The binder, a nanobody, covered a largely helical surface and an adjoining strand of antibiotic biosynthesis monooxygenase from Actinomycetes. All structures and binding changes were computed, and none was checked by experiment.

Target sequence: MTAVTLMMLARIPEDGLPAFDTYENTVLPLLARYRGTLERRLRGTDDRTEIHLITFASEADYQAYRKDPERLAAAPGLQASRAEVEVFTVRDLG

Starting binder, numbered sequentially rather than by an antibody scheme: QVQLVESGGGSVQPGGSLRLSCVVSGYSIRYFWMGWFRQVPGKGLEWVSGIDADDGDTYYADSVKGRFTISQDNAKNTVYLQMNSLKPEDTAMYYCAAIDLSDFNPGLILYWGKGTQVTVSS

The predicted pose of the binder on its target:
Amino acid sequence: MTAVTLMMLARIPEDGLPAFDTYENTVLPLLARYRGTLERRLRGTDDRTEIHLITFASEADYQAYRKDPERLAAAPGLQASRAEVEVFTVRDLG
Amino acid sequence: QVQLVESGGGSVQPGGSLRLSCVVSGYSIRYFWMGWFRQVPGKGLEWVSGIDADDGDTYYADSVKGRFTISQDNAKNTVYLQMNSLKPEDTAMYYCAAIDLSDFNPGLILYWGKGTQVTVSS
């Protein structure tokens, strides 16, 4: 199976950071259930952006993570943060 | 316009049963992960149960496993929550919600119902 590499970009309002952090603490540990790895986690120095580089062993693993019931149950917390999140499938150009 | 309307709440004694309905209009439930959430006044929302309307898989919070059953009727565009063996702790406002699982949406709740009250007391 072909590994999948993803980049996540979040833009977080200042008053949303506590809710966003709570959400991240809930969902990032779930990656391991699906052979996912948080390769890098970077936060902008003004606490208004966050970037993840994440790999999964396969596309099927990534899709299973997206449907994890604990991840989906955490959705109200992400919504309360008002963070704007984008996810891109990427490849390493070396 | 997408609307979610809950019904079926009411008062019941401990050990009793209620069946909640969430009728969705304006869009097919097949495109959402549909969920039930509940809220005690002054507390945060608690997730109760969910159903992936695409494949029919069902999910439950530990506090309700074995007592609650979520189901769907695609012809009626409706999600149900059968609540058995009700406890005083189940007293809350129950909300139906639709979650978008698109590739560019990390599980954002798009639509909420207005809620239906469930009260369990002697």
């Amino acid at each position: 199976m072909t590994a999948v590499t993803l980049m996540m970009l979040a833009r977080i309002p200042e008053d949303g950071l506590p809710a966003f952090d709570t959400y991240e603490n809930t969902v990032l540990p779930l990656l391991a259930r699906y052979r996912g790895t948080l390769e890098r986690r970077l936060r902008g120095t003004d606490d208004r952006t966050e970037i993840h580089l994440i790999t999964f062993a396969s596309e099927a693993d990534y899709q299973a993570y997206r449907k994890d019931p604990e991840r989906l149950a955490a959705a109200p917390g992400l919504q309360a943060s008002r963070a704007e999140v984008e996810v891109f499938t990427v490849r390493d150009l070396g | 316009q997408v609307q979610l309307v809950e019904s079926g709440g009411g008062s019941v004694q401990p050990g009793g049963s209620l069946r909640l309905s969430c009728v969705v209009s304006g869009y097919s439930i097949r495109y959402f992960w549909m969920g039930w959430f509940r809220q005690v006044p002054g507390k945060g929302l608690e997730w109760v149960s969910g159903i992936d309307a695409d494949d029919g898989d069902t999910y439950y919070a530990d506090s309700v496993k074995g007592r609650f059953t979520i189901s769907q009727d695609n012809a009626k565009n409706t999600v149900y929550l059968q609540m058995n063996s009700l406890k005083p702790e189940d007293t809350a406002m129950y909300y139906c919600a639709a979650i978008d699982l698109s590739d560019f949406n990390p599980g954002l709740i798009l639509y909420w119902g207005k809620g239906t009250q469930v009260t369990v007391s002697s």

Initially, binder framework residues F37, W47 and W112 lay against the target's P69, A73 and P76. The binder's D52 formed a salt bridge with target K67, and its CDR3 loop reached from target R66 to V85.

The first variant combined L101G, F104Y, G107D and L108P in CDR3. L101 had a backbone hydrogen bond to target R66 and touched K67, L108 met Q79, and the other two made only glancing contacts. The set was predicted to impair binding and was dropped. No reliable pose emerged, so the cause remained unclear.

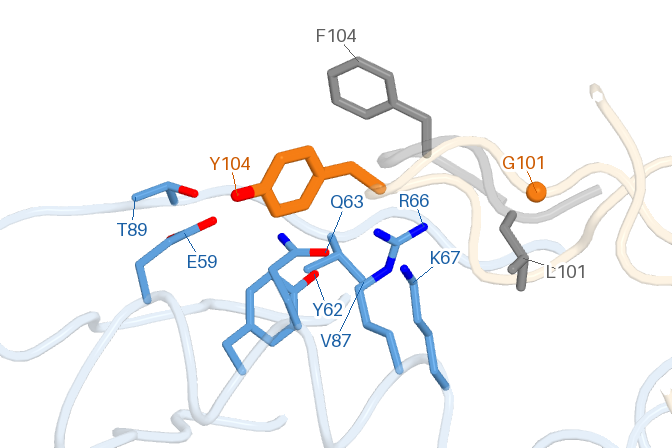
F104Y and L101G, laid onto the earlier pose, with old side chains gray, new ones orange and target residues, including Y62, R66 and K67, blue. Only one of the repeated predictions is pictured each time, with dashes for its possible hydrogen bonds; the description keeps to bonds found in a majority of the models.

I99L altered a CDR3 residue resting against target L72. The model expected binding to fall, and I99 was retained. The variant could not be placed with confidence; isoleucine's branching close to the backbone may have mattered for the fit.

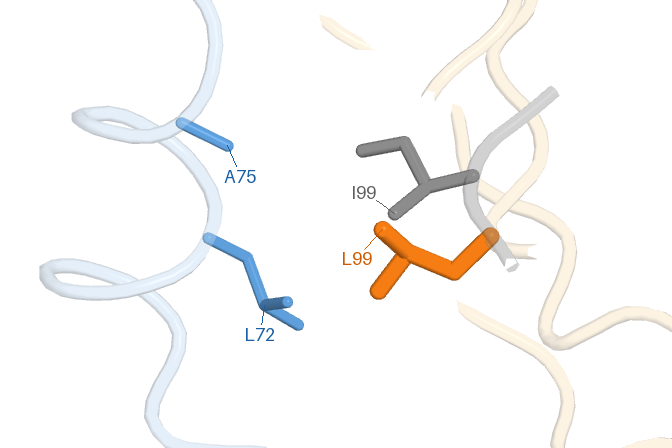
I99L with target L72 and A75.

Y59R replaced a CDR2 tyrosine lying against target P69. On its own, it appeared neutral in the prediction and was not kept. Arginine also touched P69, suggesting that its long side chain could substitute for the ring.

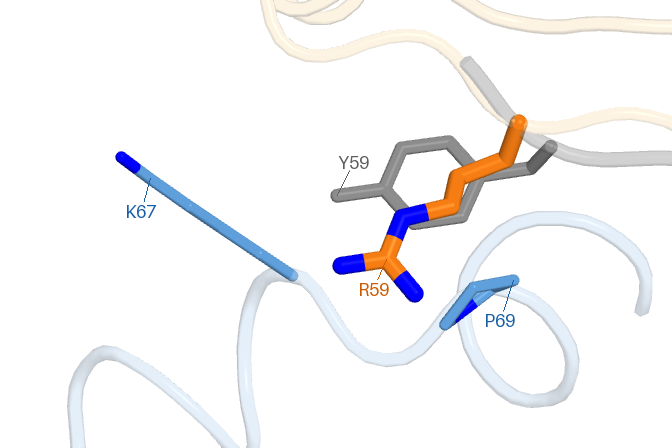
Y59R with target K67 and P69.

L101D, N105D, P106V and I109L were introduced together. Besides L101's contacts, binder N105 grazed target R66, P106 met V85 and hydrogen-bonded to R71 through its backbone, and I109 covered A75 and P76. For predicted binding, the set was neutral and was not adopted. D101 formed salt bridges with target R66 and R71, and binder L110 engaged Q79, but weakened contacts at binder positions 106 and 109 may have offset these gains.

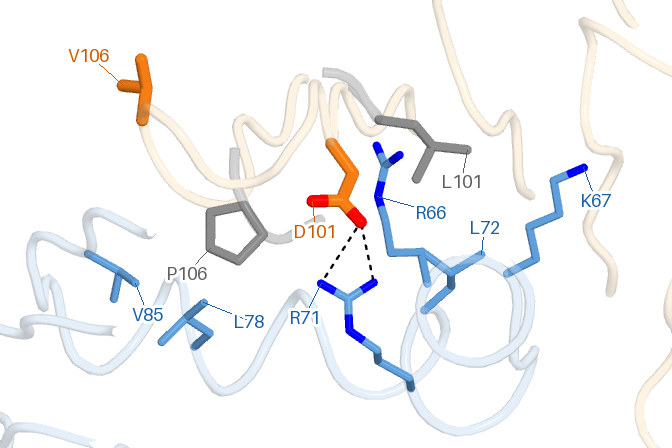
L101D and P106V with target residues including R66, R71 and V85.

W33V shrank a CDR1 residue that contacted target L72. The swap did not appreciably alter modelled binding, and tryptophan stayed. Valine only brushed target K67, but binder Y59 gained contact with K67 and binder D103 bonded to the target's V87 backbone, possibly compensating.

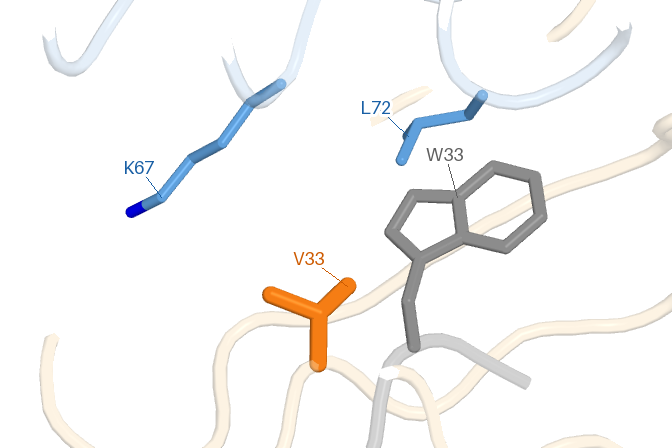
W33V with target K67 and L72.

G107Q added a side chain where CDR3 had skimmed target R71, L72 and A75. The model expected binding to rise, making this the best design so far. Glutamine hydrogen-bonded to the backbone of target A83 and V85, probably anchoring the loop to the strand edge.

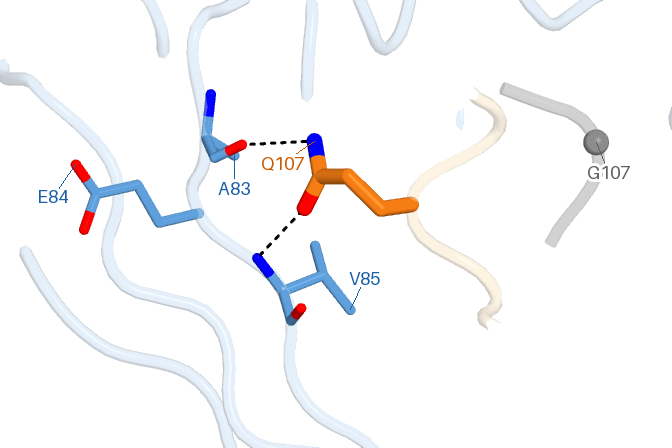
G107Q, with the old binder laid onto the new pose, beside target A83, E84 and V85.

P106D replaced a proline that now lay against target V85 and V87. Taken alone, it appeared to favor binding in the model and was carried forward. Aspartate formed salt bridges with target R66 and R71, a likely source of the gain. Binder N105 also came to touch target E86 and bond to the V87 backbone.

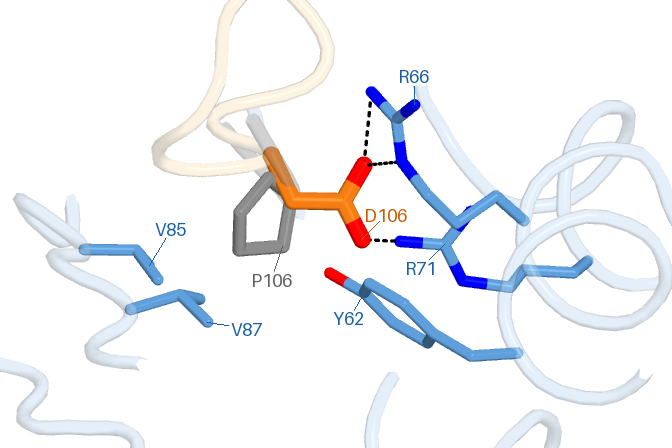
P106D with target residues including R66, R71 and V85.

L110I changed a CDR3 residue that by then covered target A75, P76 and Q79, with a backbone hydrogen bond to Q79. It was computed to be beneficial and joined the best design so far. Isoleucine kept the same contacts, while binder L108 lost target Y23, so the contacts did not explain the gain.

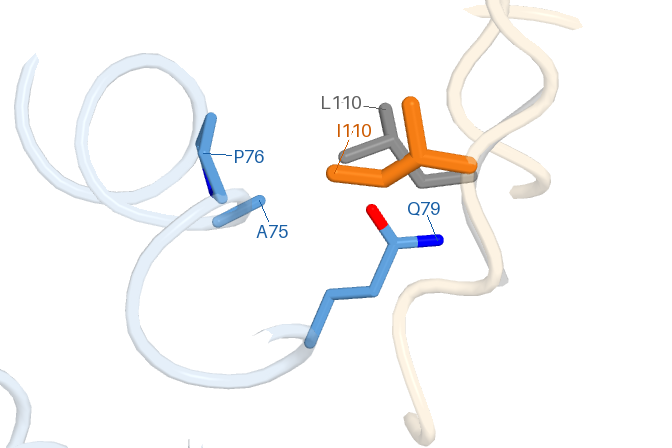
L110I with target A75, P76 and Q79.

A53G removed a CDR2 methyl group with no persistent target contact. The swap left predicted binding essentially unchanged and was not kept. Glycine also stayed clear of the target, and a new salt bridge from binder D54 to target K67 brought no evident benefit.

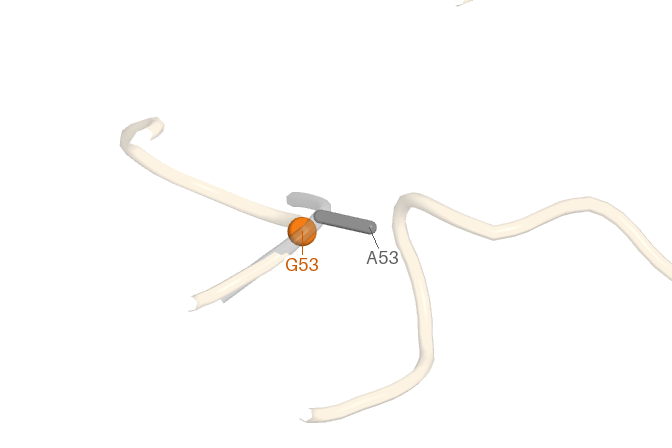
A53G, with no target residue near enough to be drawn.

The next variant carried L101I, D103N, N105D and L108M. Binder L101 and D103 had backbone bonds to target R66, L101 also touched L72, N105 engaged E86 and V87, and L108 met A75 and L78. The model expected binding to fall, and the set was discarded. The R66 bonds survived and M108 reached target Y23, R71 and A75, but D105 only grazed V87. Losing that strand contact may have contributed, although the mutations were not separated.

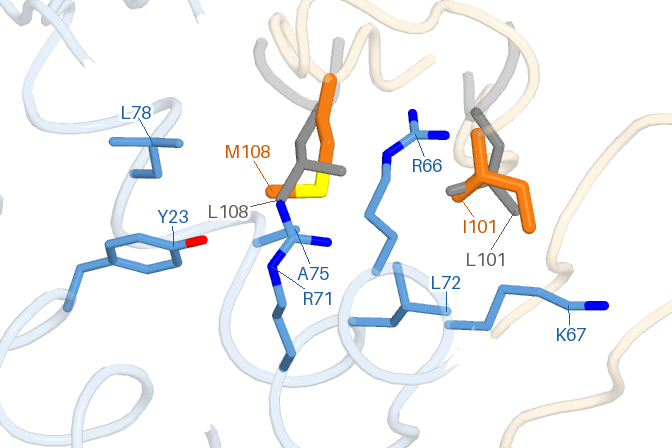
L108M and L101I with target residues including Y23, R66, L72 and A75.

N105R changed only the asparagine that touched target E86 and bonded to the V87 backbone. It appeared to disfavor binding in the prediction and was rejected. Arginine bonded to V87 through its own backbone but lost E86 despite their opposite charges, and binder W33 lost target P69. The shorter amide probably fitted the strand better.

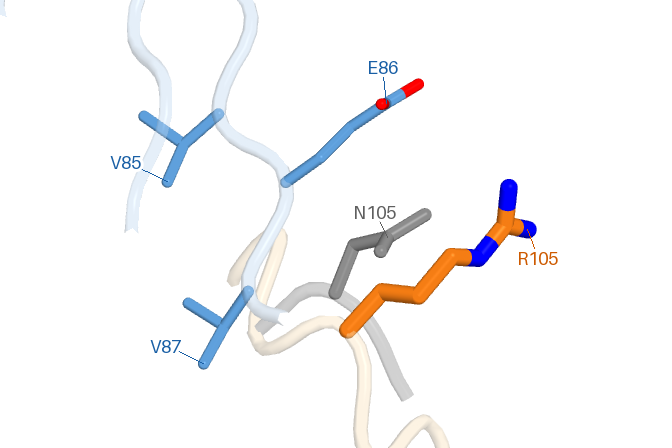
N105R with target V85, E86 and V87.

D106F replaced the aspartate paired with target R66 and R71. For predicted binding, it was strongly detrimental, and D106 stayed. Phenylalanine contacted target Y62, R66 and V87, but the salt bridges vanished, as did the strand contacts of binder N105 and the bond from binder Q107 to target A83. Nonpolar bulk apparently could not replace this polar network.

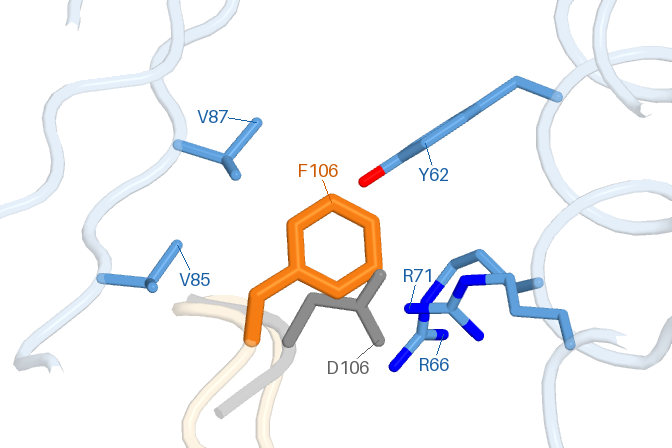
D106F with target residues including Y62, R66, R71 and V87.

Q107G removed the side chain bonded to the backbone of target A83 and V85. Swapped into the best design so far, it sharply impaired modelled binding and was dropped. Glycine scarcely reached V85, and neighboring contacts rearranged, supporting the inference that glutamine anchored the loop.

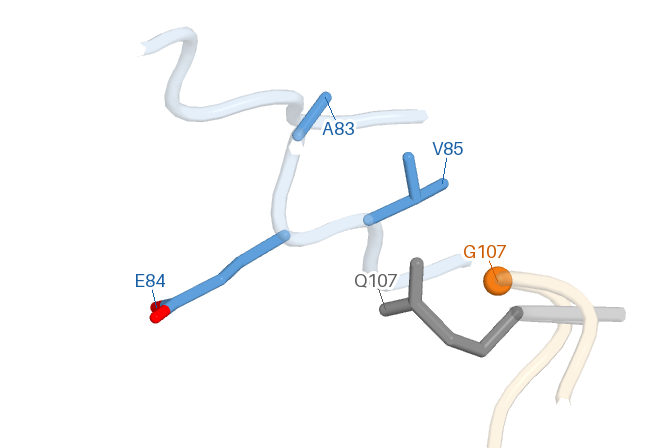
Q107G with target A83, E84 and V85.

L101R, D103L, F104Y and I110S were then combined. Binder L101 and D103 bonded to target R66, L101 also met L72, F104 brushed V87, and I110 covered A75, P76 and Q79. The model expected binding to fall steeply, and none was kept. The pose shifted: Y104 contacted target L6, Y62 and T89 and hydrogen-bonded to E59, while S110 lost steady contact. That loss, or placing arginine near the target's positive charges, may have been responsible.

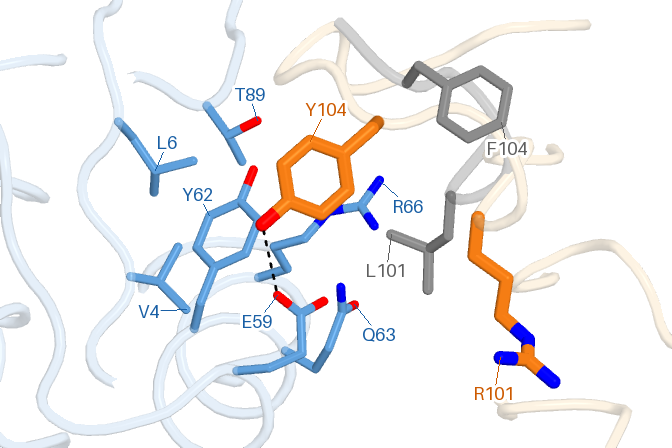
F104Y and L101R with target residues including L6, E59, Y62 and R66.

N105Y put an aromatic ring in place of the amide engaging target E86 and V87. On its own, it appeared to disfavor binding strongly in the model and was rejected. Tyrosine made only marginal contact with V87, and binder L101, D103 and Q107 lost contacts, suggesting that its bulk disturbed the wider loop.

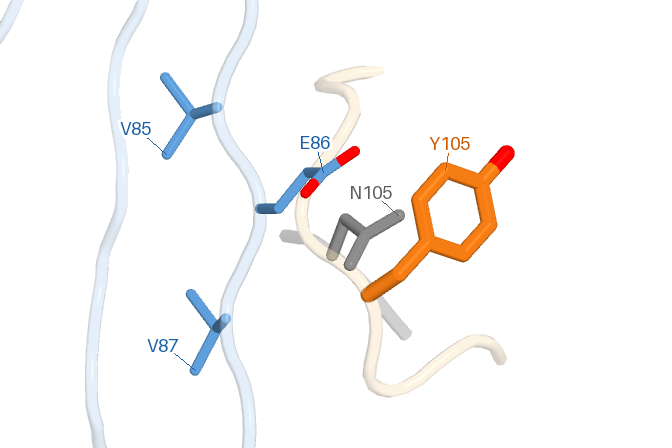
N105Y with target V85, E86 and V87.

A53G and D57N in CDR2 were combined with L101V and I109K in CDR3. Of the old residues, only L101 had lasting target contacts, with R66 and L72. The set was computed to be beneficial and was adopted. Valine preserved those contacts, the other three remained off the target, and binder I99 gained target A75. The contacts offered little explanation, and no single mutation could be credited.

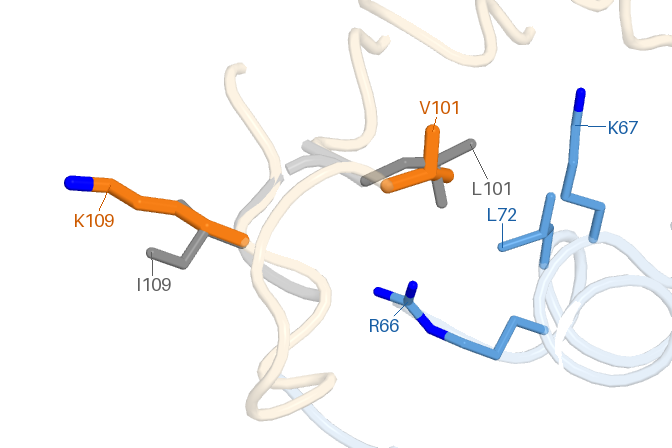
L101V and I109K with target R66, K67 and L72.

This last variant was the best overall, with a confidently modelled interface and much better predicted binding than the start. It carried A53G, D57N, L101V, P106D, G107Q, I109K and L110I.

Final binder: QVQLVESGGGSVQPGGSLRLSCVVSGYSIRYFWMGWFRQVPGKGLEWVSGIDGDDGNTYYADSVKGRFTISQDNAKNTVYLQMNSLKPEDTAMYYCAAIDVSDFNDQLKIYWGKGTQVTVSS

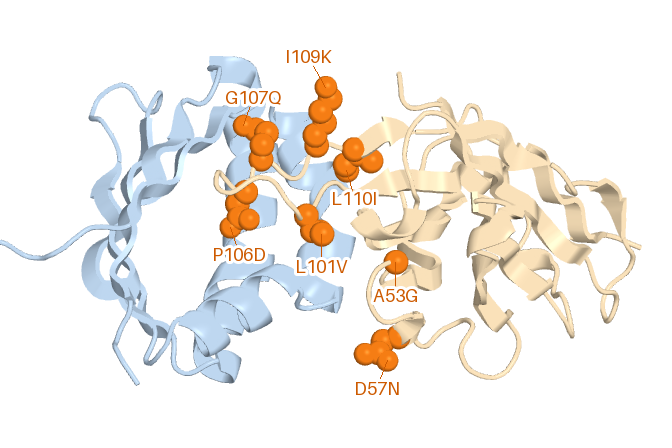
The final complex, with the target pale blue, the binder pale orange and side chains that differ from the start as orange spheres.

For this target, the predictions favored a polar CDR3 segment: asparagine at binder position 105 and glutamine at 107 to hydrogen-bond to the backbone from target A83 to V87, and aspartate at 106 to pair with target R66 and R71. Binder positions 101 and 103 held target R66 through their backbones, and binder D52 and D54 paired with target K67.

Around these bonds, the predictions favored nonpolar cover for the target's helical surface from P69 to Q79. Isoleucine was preferred over leucine at binder positions 99 and 110, supported by V101, L108 and framework residues F37, L45, W47 and W112. Binder positions 33 and 59 tolerated the substitutions tried. The predictions argued against arginine or tyrosine at 105, phenylalanine at 106 and glycine at 107, particularly where new bulk came at the expense of existing hydrogen bonds and salt bridges.